Scientist: How does a nanobody grip a site where greasy side chains lie among charged and polar ones, covering the former while finding partners for the latter? The target is a CoA-binding domain-containing protein from the Terrabacteria group.

Target: MMTSRHVSAELLHRLFRPRSIALVGATDNSRWSIFTFENLKTYGFSGPIYLVNPNRTIVHGEQAYKTLHALPEPVDLAFIMLPTKYVLSTIKEAAELGTTNFVVLTSGFSEVGERV

Starting nanobody: EVQLVESGGGLVQAGGSLRLSCAASGFTLGGNFNYWYRQAPGKEREWVAAITPSGNLYYADSVKGRFTISRDNSKNTVYLQMNSLKPEDTAVYYCNVVRALGLLSYEEYWGQGTQVTVSS

A model of the two together, with the target as the first chain:
């Protein structure tokens, strides 16, 4: 069945080259959010980056969206930068909207902040 | 060898100002993420301000409008200008530098901290 190979190839392409990205839980108060946003803008990603935060209208100097449902399109890849208790429900919501790829970012910066 | 040395802390009355410095040796601060953190006794370390490789500035809500982060690449130094200080700003202030190694990978370095005490 040609369609199953097509689906697999398209899925692999999206894993390596997402067309659109959401930063869920993006905030100017998070090192992960600042770090990921800056690196995406600077070094490799040319598609839209949507910032999602229910409590902020401006994040990283750009307009933020209040919810995943408010995005103009389902994204290929979602970075989830939320407290652990919200991660599964957020993945479920994004998957229902059509998102298939996820990166879950913890507060590793704060736990790894030892002097070296 | 990388070293970060904070200075400029001290005792100040509420409403006063202090300027913290973070001098780096063993690497260049420009091109990296530079953060200020603070830790009050018995509390978790909290983020205060950031300046990115591209020069974008970010502040915690609790310090917006009162604190200013800056970087002087010619002196390899990051500053935190703290105005309108409140007793709640009392903490050890730490300089933190993050060097990106990839999209989600990094090295980070911390200074030893400088004490800021704001008396009422």
């Amino acid at each position: 069945m040609m369609t199953s190979r097509h689906v697999s190839a398209e899925l692999l392409h999206r894993l390596f080259r997402p067309r659109s990205i959401a930063l869920v839980g993006a905030t100017d108060n998070s090192r992960w959010s600042i770090f990921t946003f800056e690196n995406l803008k600077t070094y490799g990603f040319s598609g839209p980056i949507y910032l999602v935060n229910p409590n902020r209208t401006i994040v990283h100097g750009e307009q933020a969206y209040k919810t995943l449902h408010a995005l103009p399109e389902p994204v290929d890849l979602a970075f989830i930068m939320l407290p652990t208790k919200y991660v599964l429900s957020t993945i479920k919501e994004a998957a229902e909207l059509g998102t298939t790829n996820f990166v879950v970012l913890t507060s590793g910066f704060s736990e790894v902040g030892e002097r070296v | 060898e990388v070293q970060l040395v904070e200075s400029g802390g001290g005792l100040v009355q509420a409403g006063g100002s202090l300027r913290l410095s973070c001098a780096a040796s063993g690497f260049t601060l420009g091109g990296n993420f530079n953060y200020w953190y603070r830790q009050a006794p018995g509390k978790e370390r909290e983020w205060v301000a950031a300046i990115t490789p591209s020069g974008n500035l970010y502040y915690a809500d609790s310090v917006k409008g009162r604190f200013t982060i800056s970087r002087d690449n010619s002196k390899n130094t990051v500053y935190l200008q703290m105005n309108s200080l409140k007793p709640e700003d009392t903490a050890v202030y730490y300089c933190n530098v993050v060097r990106a190694l990839g999209l989600l990978s990094y090295e980070e370095y911390w200074g030893q901290g400088t004490q800021v005490t704001v008396s009422s």

Colleague: It needs complementary shape and well-placed hydrogen bonds. The structures and outcomes here are all computed, with no measured affinities behind them. Numbering is sequential along each chain, not by an antibody scheme.

Scientist: In CDR3, binder Ala100 rests on target Phe35, which binder Ser105 grazes. Does p.Ala100His + p.Ser105Val strengthen the hold?

Colleague: No, predicted binding gets much weaker. No reliable pose emerges, and neither replacement can be blamed alone.

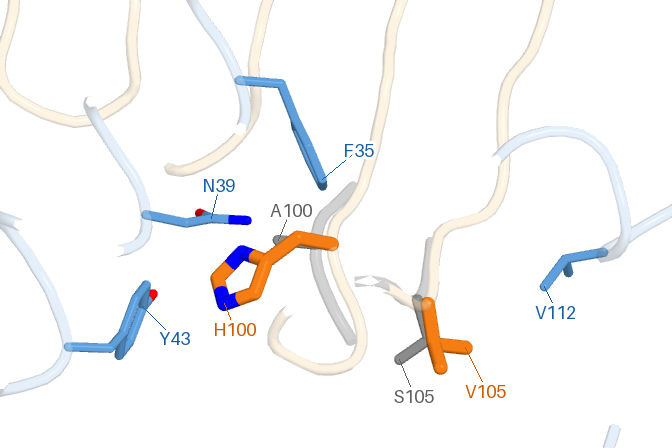
Replacements p.Ala100His + p.Ser105Val near target Phe35, Asn39 and Tyr43, with old side chains gray, new ones orange and target residues blue. Dashes in these pictures mark polar contacts in a single prediction; the description keeps to bonds found in a majority of the models.

Scientist: Binder Gly102 brushes target Phe35 and Asn39. Does p.Gly102Ile weaken or strengthen binding?

Colleague: It weakens predicted binding greatly, leaving the placement uncertain. The loop may need glycine's small size or backbone freedom.

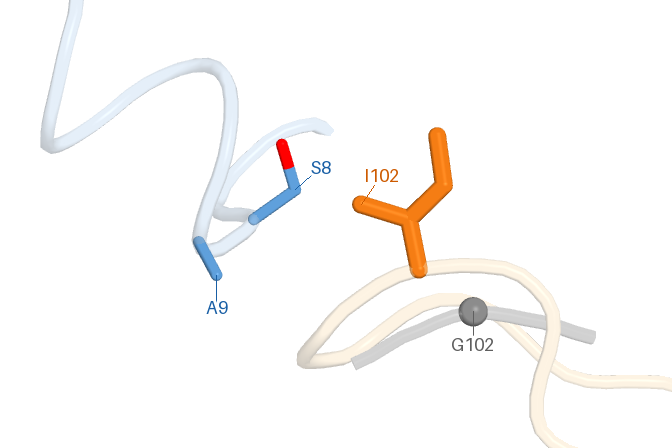
Replacement p.Gly102Ile with target Ser8 and Ala9.

Scientist: Binder Leu104 sits against target Phe79 and Leu105. Could p.Leu104Ile give a tighter hold?

Colleague: Yes, a tighter hold is predicted, making this the running best. Isoleucine keeps the Leu105 contact, and binder Tyr106 gains a hydrogen bond to the target's Phe109 backbone. Branching nearer the backbone may settle the loop.

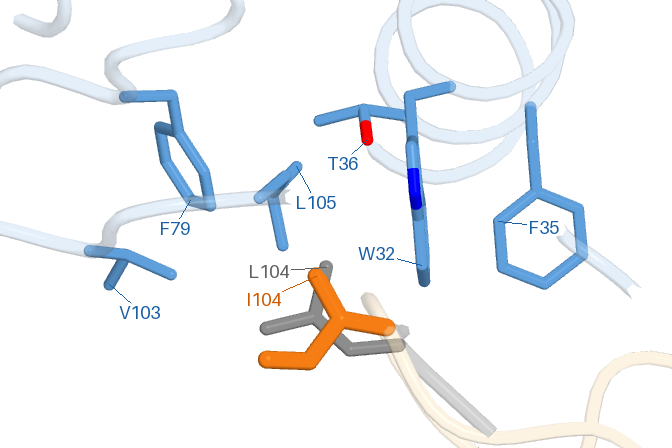
Replacement p.Leu104Ile among target Trp32, Phe79 and Leu105.

Scientist: Binder Leu101 only skims target Tyr43. Does p.Leu101Phe strengthen binding?

Colleague: No, modelled binding gets weaker. The ring also just skims Tyr43, while binder Tyr106 loses its hydrogen bond, so the cost may be indirect.

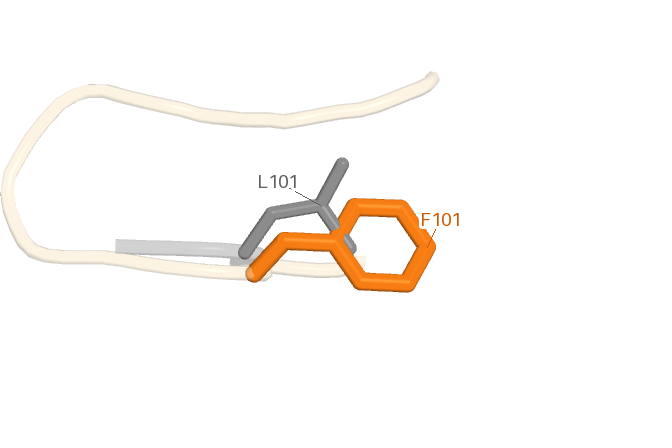
Replacement p.Leu101Phe, with no target residue close enough to draw.

Scientist: Besides making that bond, binder Tyr106 lies against target Trp32, Phe35 and Phe109. Does p.Tyr106Ser weaken or strengthen binding?

Colleague: It weakens predicted binding. Serine retains only the Phe35 contact, although binder Asp61 gains a hydrogen bond to target Asn29. The lost contacts may contribute, but that doesn't establish a need for the ring.

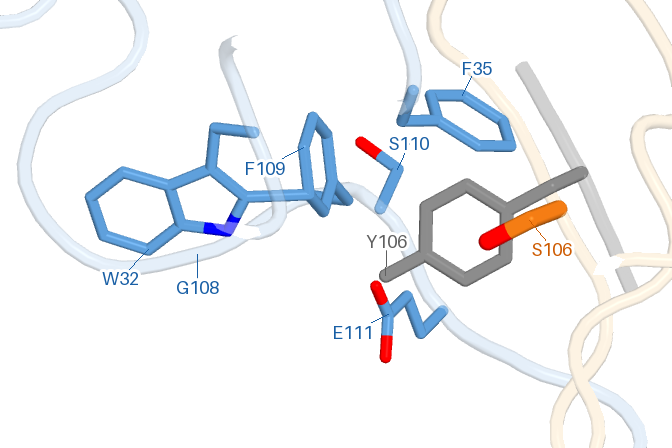
Replacement p.Tyr106Ser beside target Trp32, Phe35 and Phe109.

Scientist: Binder Phe33 in CDR1 covers target Ile34, Phe35, Glu38 and Asn39, while Ser54 in CDR2 hydrogen-bonds to Glu38 through backbone and side chain. Could p.Phe33Met + p.Ser54Pro tighten the hold?

Colleague: No, a far looser hold is predicted, without a dependable pose. Proline can donate neither bond and methionine lacks the flat ring, so either could be responsible.

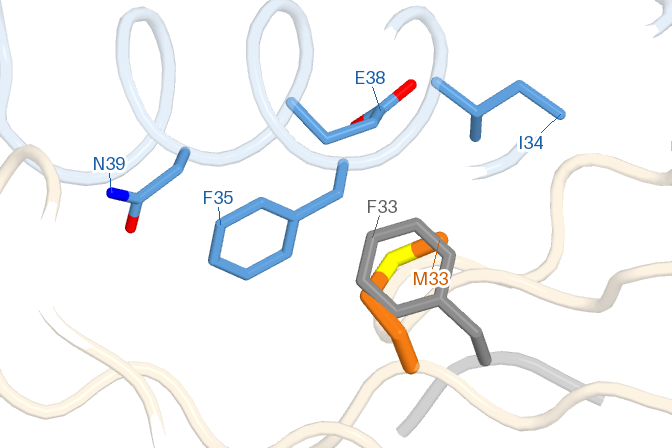
Replacement p.Phe33Met near target Ile34, Phe35, Glu38 and Asn39.

Scientist: Binder Leu103 touches target Asn39, Leu40, Tyr43 and Phe79, and its backbone hydrogen-bonds to Asn39. Does p.Leu103Phe strengthen binding?

Colleague: No, computed binding gets much weaker. The ring reaches target Ala9 and Leu12, but binder Pro53 leaves target Glu38 and binder Tyr106 loses its hydrogen bond. Extra bulk probably shifts the rest of the interface.

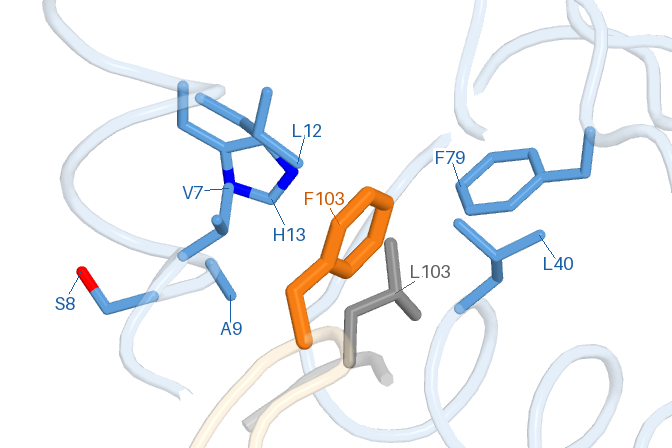
Replacement p.Leu103Phe among target Ala9, Leu12, Leu40 and Phe79.

Scientist: Binder Asn56 hydrogen-bonds to target Glu38. With Leu103 again the starting point, does p.Asn56Asp + p.Leu103Phe weaken or strengthen binding?

Colleague: It weakens predicted binding sharply. Aspartate puts negative charge beside Glu38, and binder Thr52 and Tyr106 lose their hydrogen bonds. Repulsion is plausible, but Phe103 alone is already very costly.

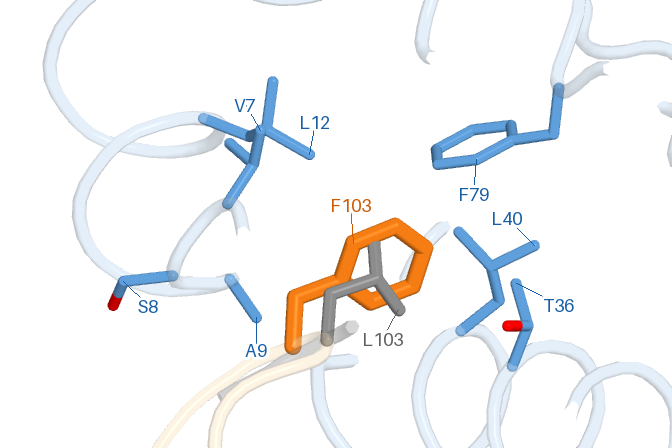
Replacement p.Leu103Phe, from the paired candidate, near target Ala9, Leu12, Leu40 and Phe79.

Scientist: Binder Tyr58 in CDR2 meets target Asp28, Ile34 and His60, hydrogen-bonding to the histidine. Could p.Tyr58Ala tighten the hold?

Colleague: No, the modelled hold is looser. Alanine touches only Ile34, apparently too short to bridge this mixed polar and greasy patch.

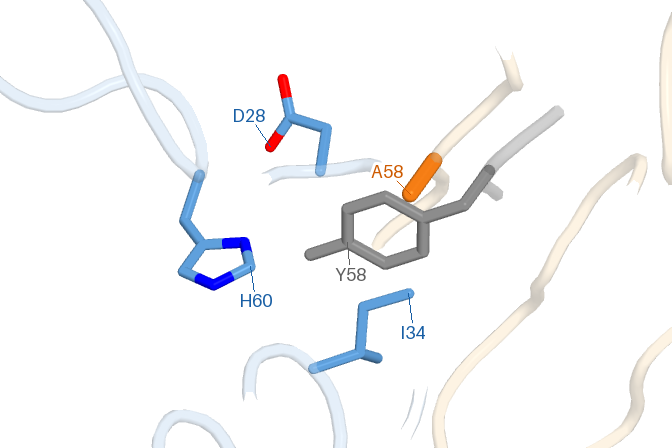
Replacement p.Tyr58Ala with target Asp28, Ile34 and His60.

Scientist: Binder Glu108 forms a salt bridge with target Arg31 and a hydrogen bond with Ser110. With Leu103 still by target Leu40 and Phe79, does p.Leu103Val + p.Glu108Ser strengthen binding?

Colleague: Yes, predicted binding strengthens, and both join Ile104 in the running best. Valine keeps those two contacts and the backbone bond to Asn39, while serine gives up the salt bridge and grazes target Glu114. Binder Tyr35 now reaches target Phe109, and binder Trp47 takes over from Tyr37 against target Arg31. Smaller side chains may allow better seating, but neither earns the credit alone.

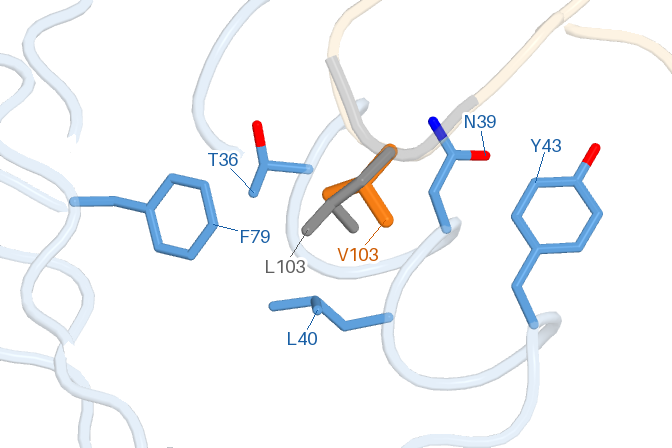
Replacement p.Leu103Val near target Asn39, Leu40 and Phe79.

Scientist: Binder Ile104 now nestles against target Trp32, Phe79 and Leu105. Does p.Ile104Ser weaken or strengthen binding?

Colleague: It weakens predicted binding severely, with no trustworthy pose. A small polar group presumably cannot fill that hydrophobic pocket.

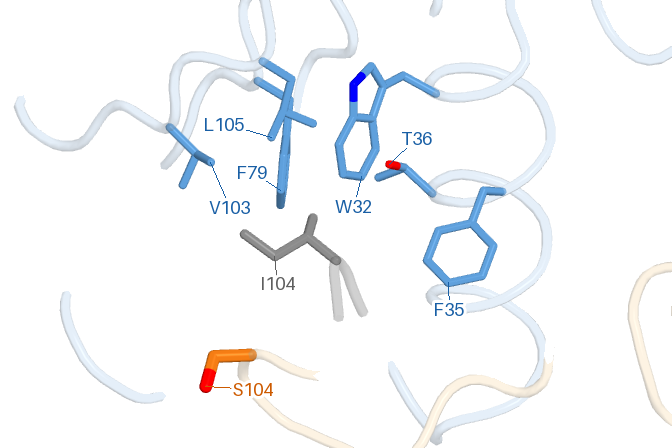
Replacement p.Ile104Ser, laid onto the earlier pose, among target Trp32, Phe79 and Leu105.

Scientist: Binder Tyr106 still contacts target Trp32, Phe35 and Phe109. Could p.Tyr106Phe tighten the hold?

Colleague: No, the predicted hold stays similar, so tyrosine remains. Phenylalanine keeps those contacts, suggesting the hydroxyl adds little here.

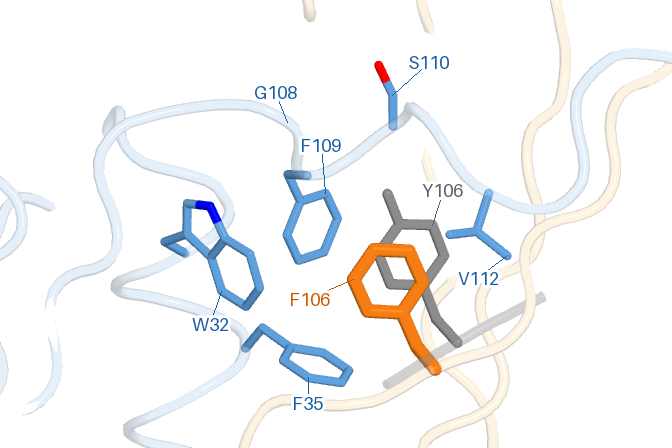
Replacement p.Tyr106Phe beside target Trp32, Phe35 and Phe109.

Scientist: Binder Ser105 hardly reaches target Phe35. Does p.Ser105Leu strengthen binding?

Colleague: No, computed binding stays roughly where it is, and serine is kept. Leucine makes equally scant contact, so it probably buries little.

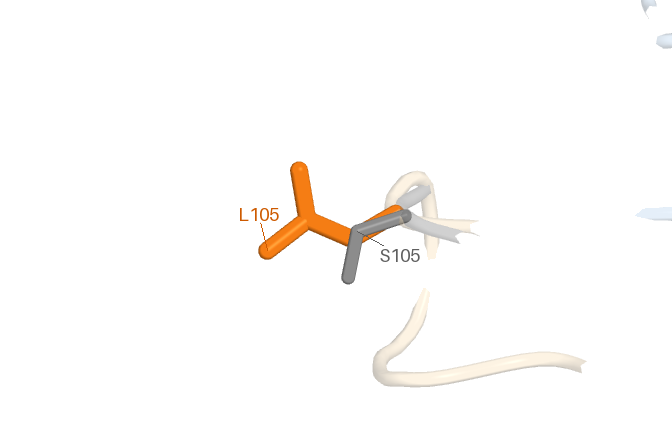
Replacement p.Ser105Leu, with no target residue within drawing range.

Scientist: Binder Ala100 rests on target Phe35, and binder Val103 engages target Asn39, Leu40 and Phe79. Does p.Ala100Met + p.Val103His weaken or strengthen binding?

Colleague: It weakens predicted binding greatly, and the pose is unresolved. Both side chains grow, so crowding at either position is possible.

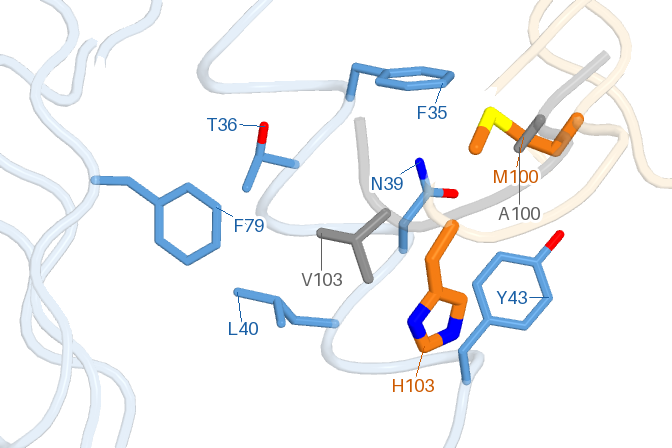
Replacements p.Ala100Met + p.Val103His, laid onto the earlier pose, near target Phe35, Asn39, Leu40 and Phe79.

Scientist: Binder Tyr35 in CDR1 leans on target Arg31 and Phe109. Could p.Tyr35Ile tighten the hold?

Colleague: No, a much looser hold is expected. Isoleucine trades both for target Phe35, and binder Phe33, Ala100 and Ile104 each lose a contact. A flat ring seems to suit the space between arginine and phenylalanine.

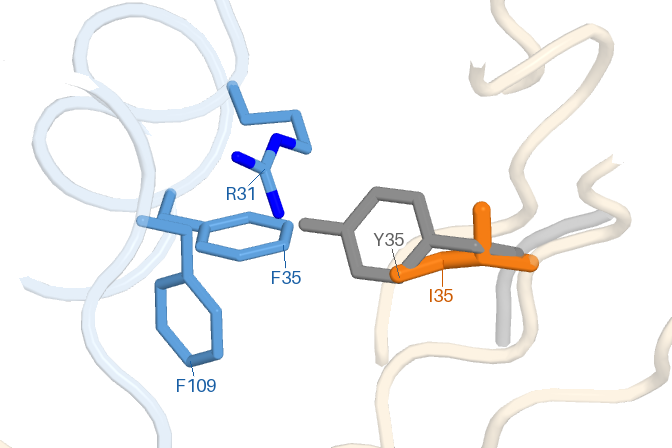
Replacement p.Tyr35Ile with target Arg31, Phe35 and Phe109.

Scientist: With binder Ala100 on target Phe35 and binder Ile104 in its pocket, does p.Ala100Ser + p.Ile104Leu strengthen binding?

Colleague: No, modelled binding gets weaker. Serine adds a hydrogen bond to target Asn39, but leucine misses target Trp32 and binder Val103 leaves target Phe79. That fits the earlier preference for isoleucine, though serine's share is unknown.

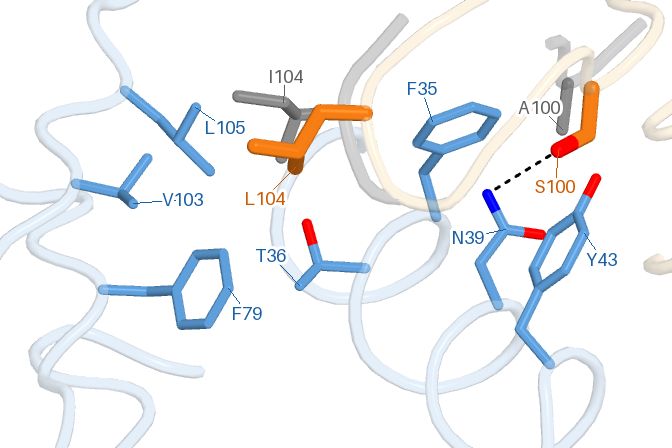
Replacements p.Ala100Ser + p.Ile104Leu near target Phe35, Asn39, Phe79 and Leu105.

Scientist: Return to binder Tyr106, against target Trp32, Phe35 and Phe109. Does p.Tyr106Asn weaken or strengthen binding?

Colleague: Neither; predicted binding is steady, and tyrosine stays. Asparagine touches only Phe35, while binder Trp47 picks up target Ile34. The contacts don't explain why this is tolerated when serine, in an earlier design, is not.

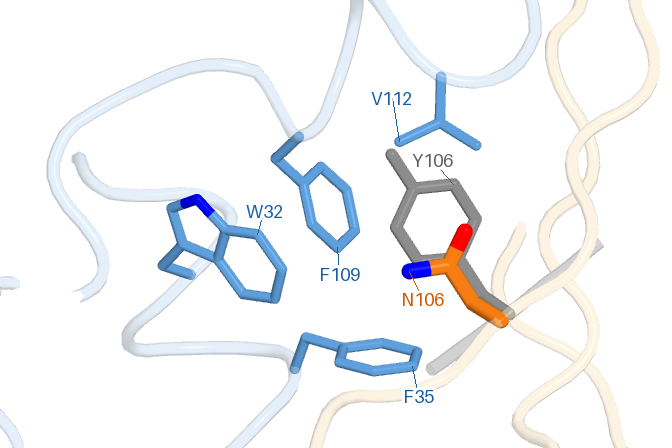
Replacement p.Tyr106Asn beside target Trp32, Phe35 and Phe109.

Scientist: Take that tyrosine together with binder Tyr58, which spans target Asp28, Ile34 and His60. Could p.Tyr58Phe + p.Tyr106Val tighten the hold?

Colleague: No, the predicted hold is far looser, with no convincing pose. Phenylalanine cannot hydrogen-bond to His60 and valine may fit poorly, but their effects cannot be separated.

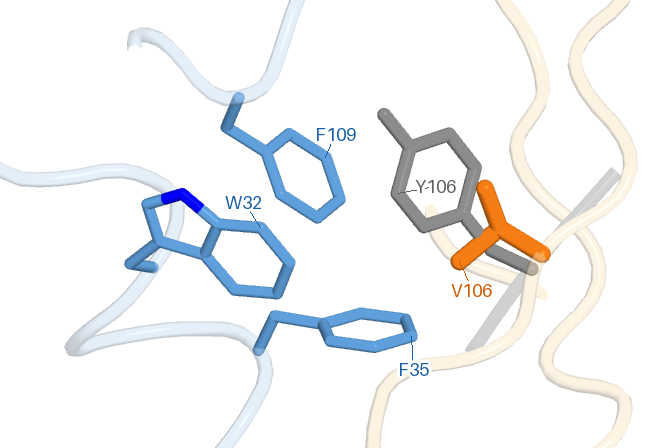
Replacement p.Tyr106Val, laid onto the earlier pose, near target Trp32, Phe35 and Phe109.

Scientist: Binder Tyr35 still meets target Arg31 and Phe109. Does p.Tyr35Phe strengthen binding?

Colleague: Yes, predicted binding strengthens, giving a new running best. Both contacts remain, so they don't explain the gain. Perhaps the ring is easier to bury without its hydroxyl.

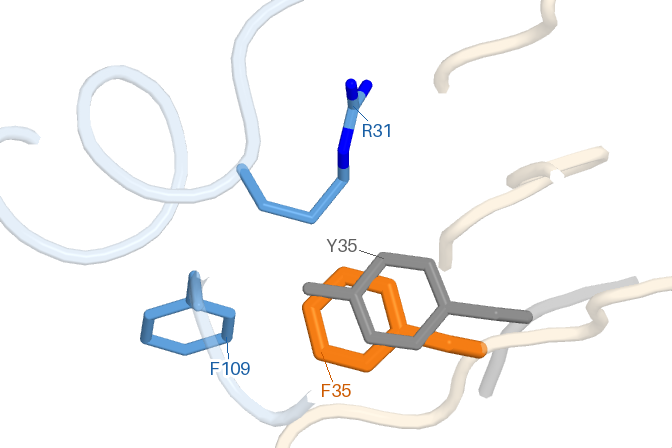
Replacement p.Tyr35Phe with target Arg31 and Phe109.

Scientist: Which design is best overall?

Colleague: The one carrying p.Tyr35Phe + p.Leu103Val + p.Leu104Ile + p.Glu108Ser. It is predicted to bind far better than the start, with a confidently modelled interface.

Final nanobody: EVQLVESGGGLVQAGGSLRLSCAASGFTLGGNFNFWYRQAPGKEREWVAAITPSGNLYYADSVKGRFTISRDNSKNTVYLQMNSLKPEDTAVYYCNVVRALGVISYESYWGQGTQVTVSS

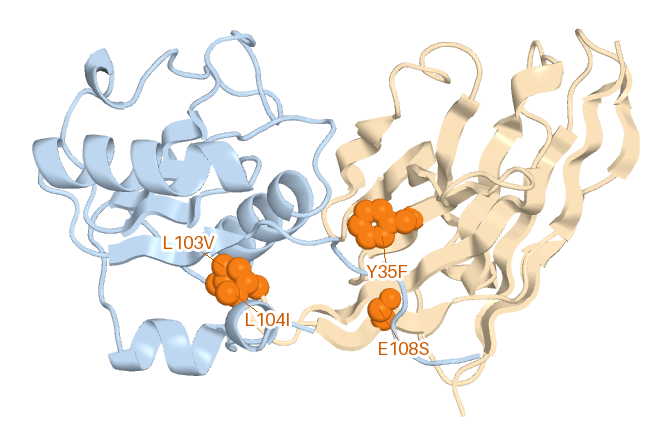
The final complex, with the target pale blue, the binder pale orange and side chains that differ from the start as orange spheres.

Scientist: What does this target want from a binder?

Colleague: The predictions favor compact, branched hydrophobic residues in CDR3: binder Val103 against target Leu40 and Phe79, and Ile104 against target Trp32, Phe79 and Leu105. They favor binder Phe35 against target Arg31 and Phe109, and binder Tyr58 reaching target His60. The best model also keeps binder Phe33 and Ala100 on target Phe35, and hydrogen bonds from binder Thr52 and Ser54 to target Glu38. Binder positions 105 and 106 allow some variation, and the salt bridge from 108 appears dispensable.

They disfavor replacing binder Gly102 with bulk, rings at 101 or 103, a small polar residue at 104, and losing the ring at 35 or 58. Enlarging position 100 and placing negative charge near target Glu38 also look risky, though that evidence comes only from paired replacements.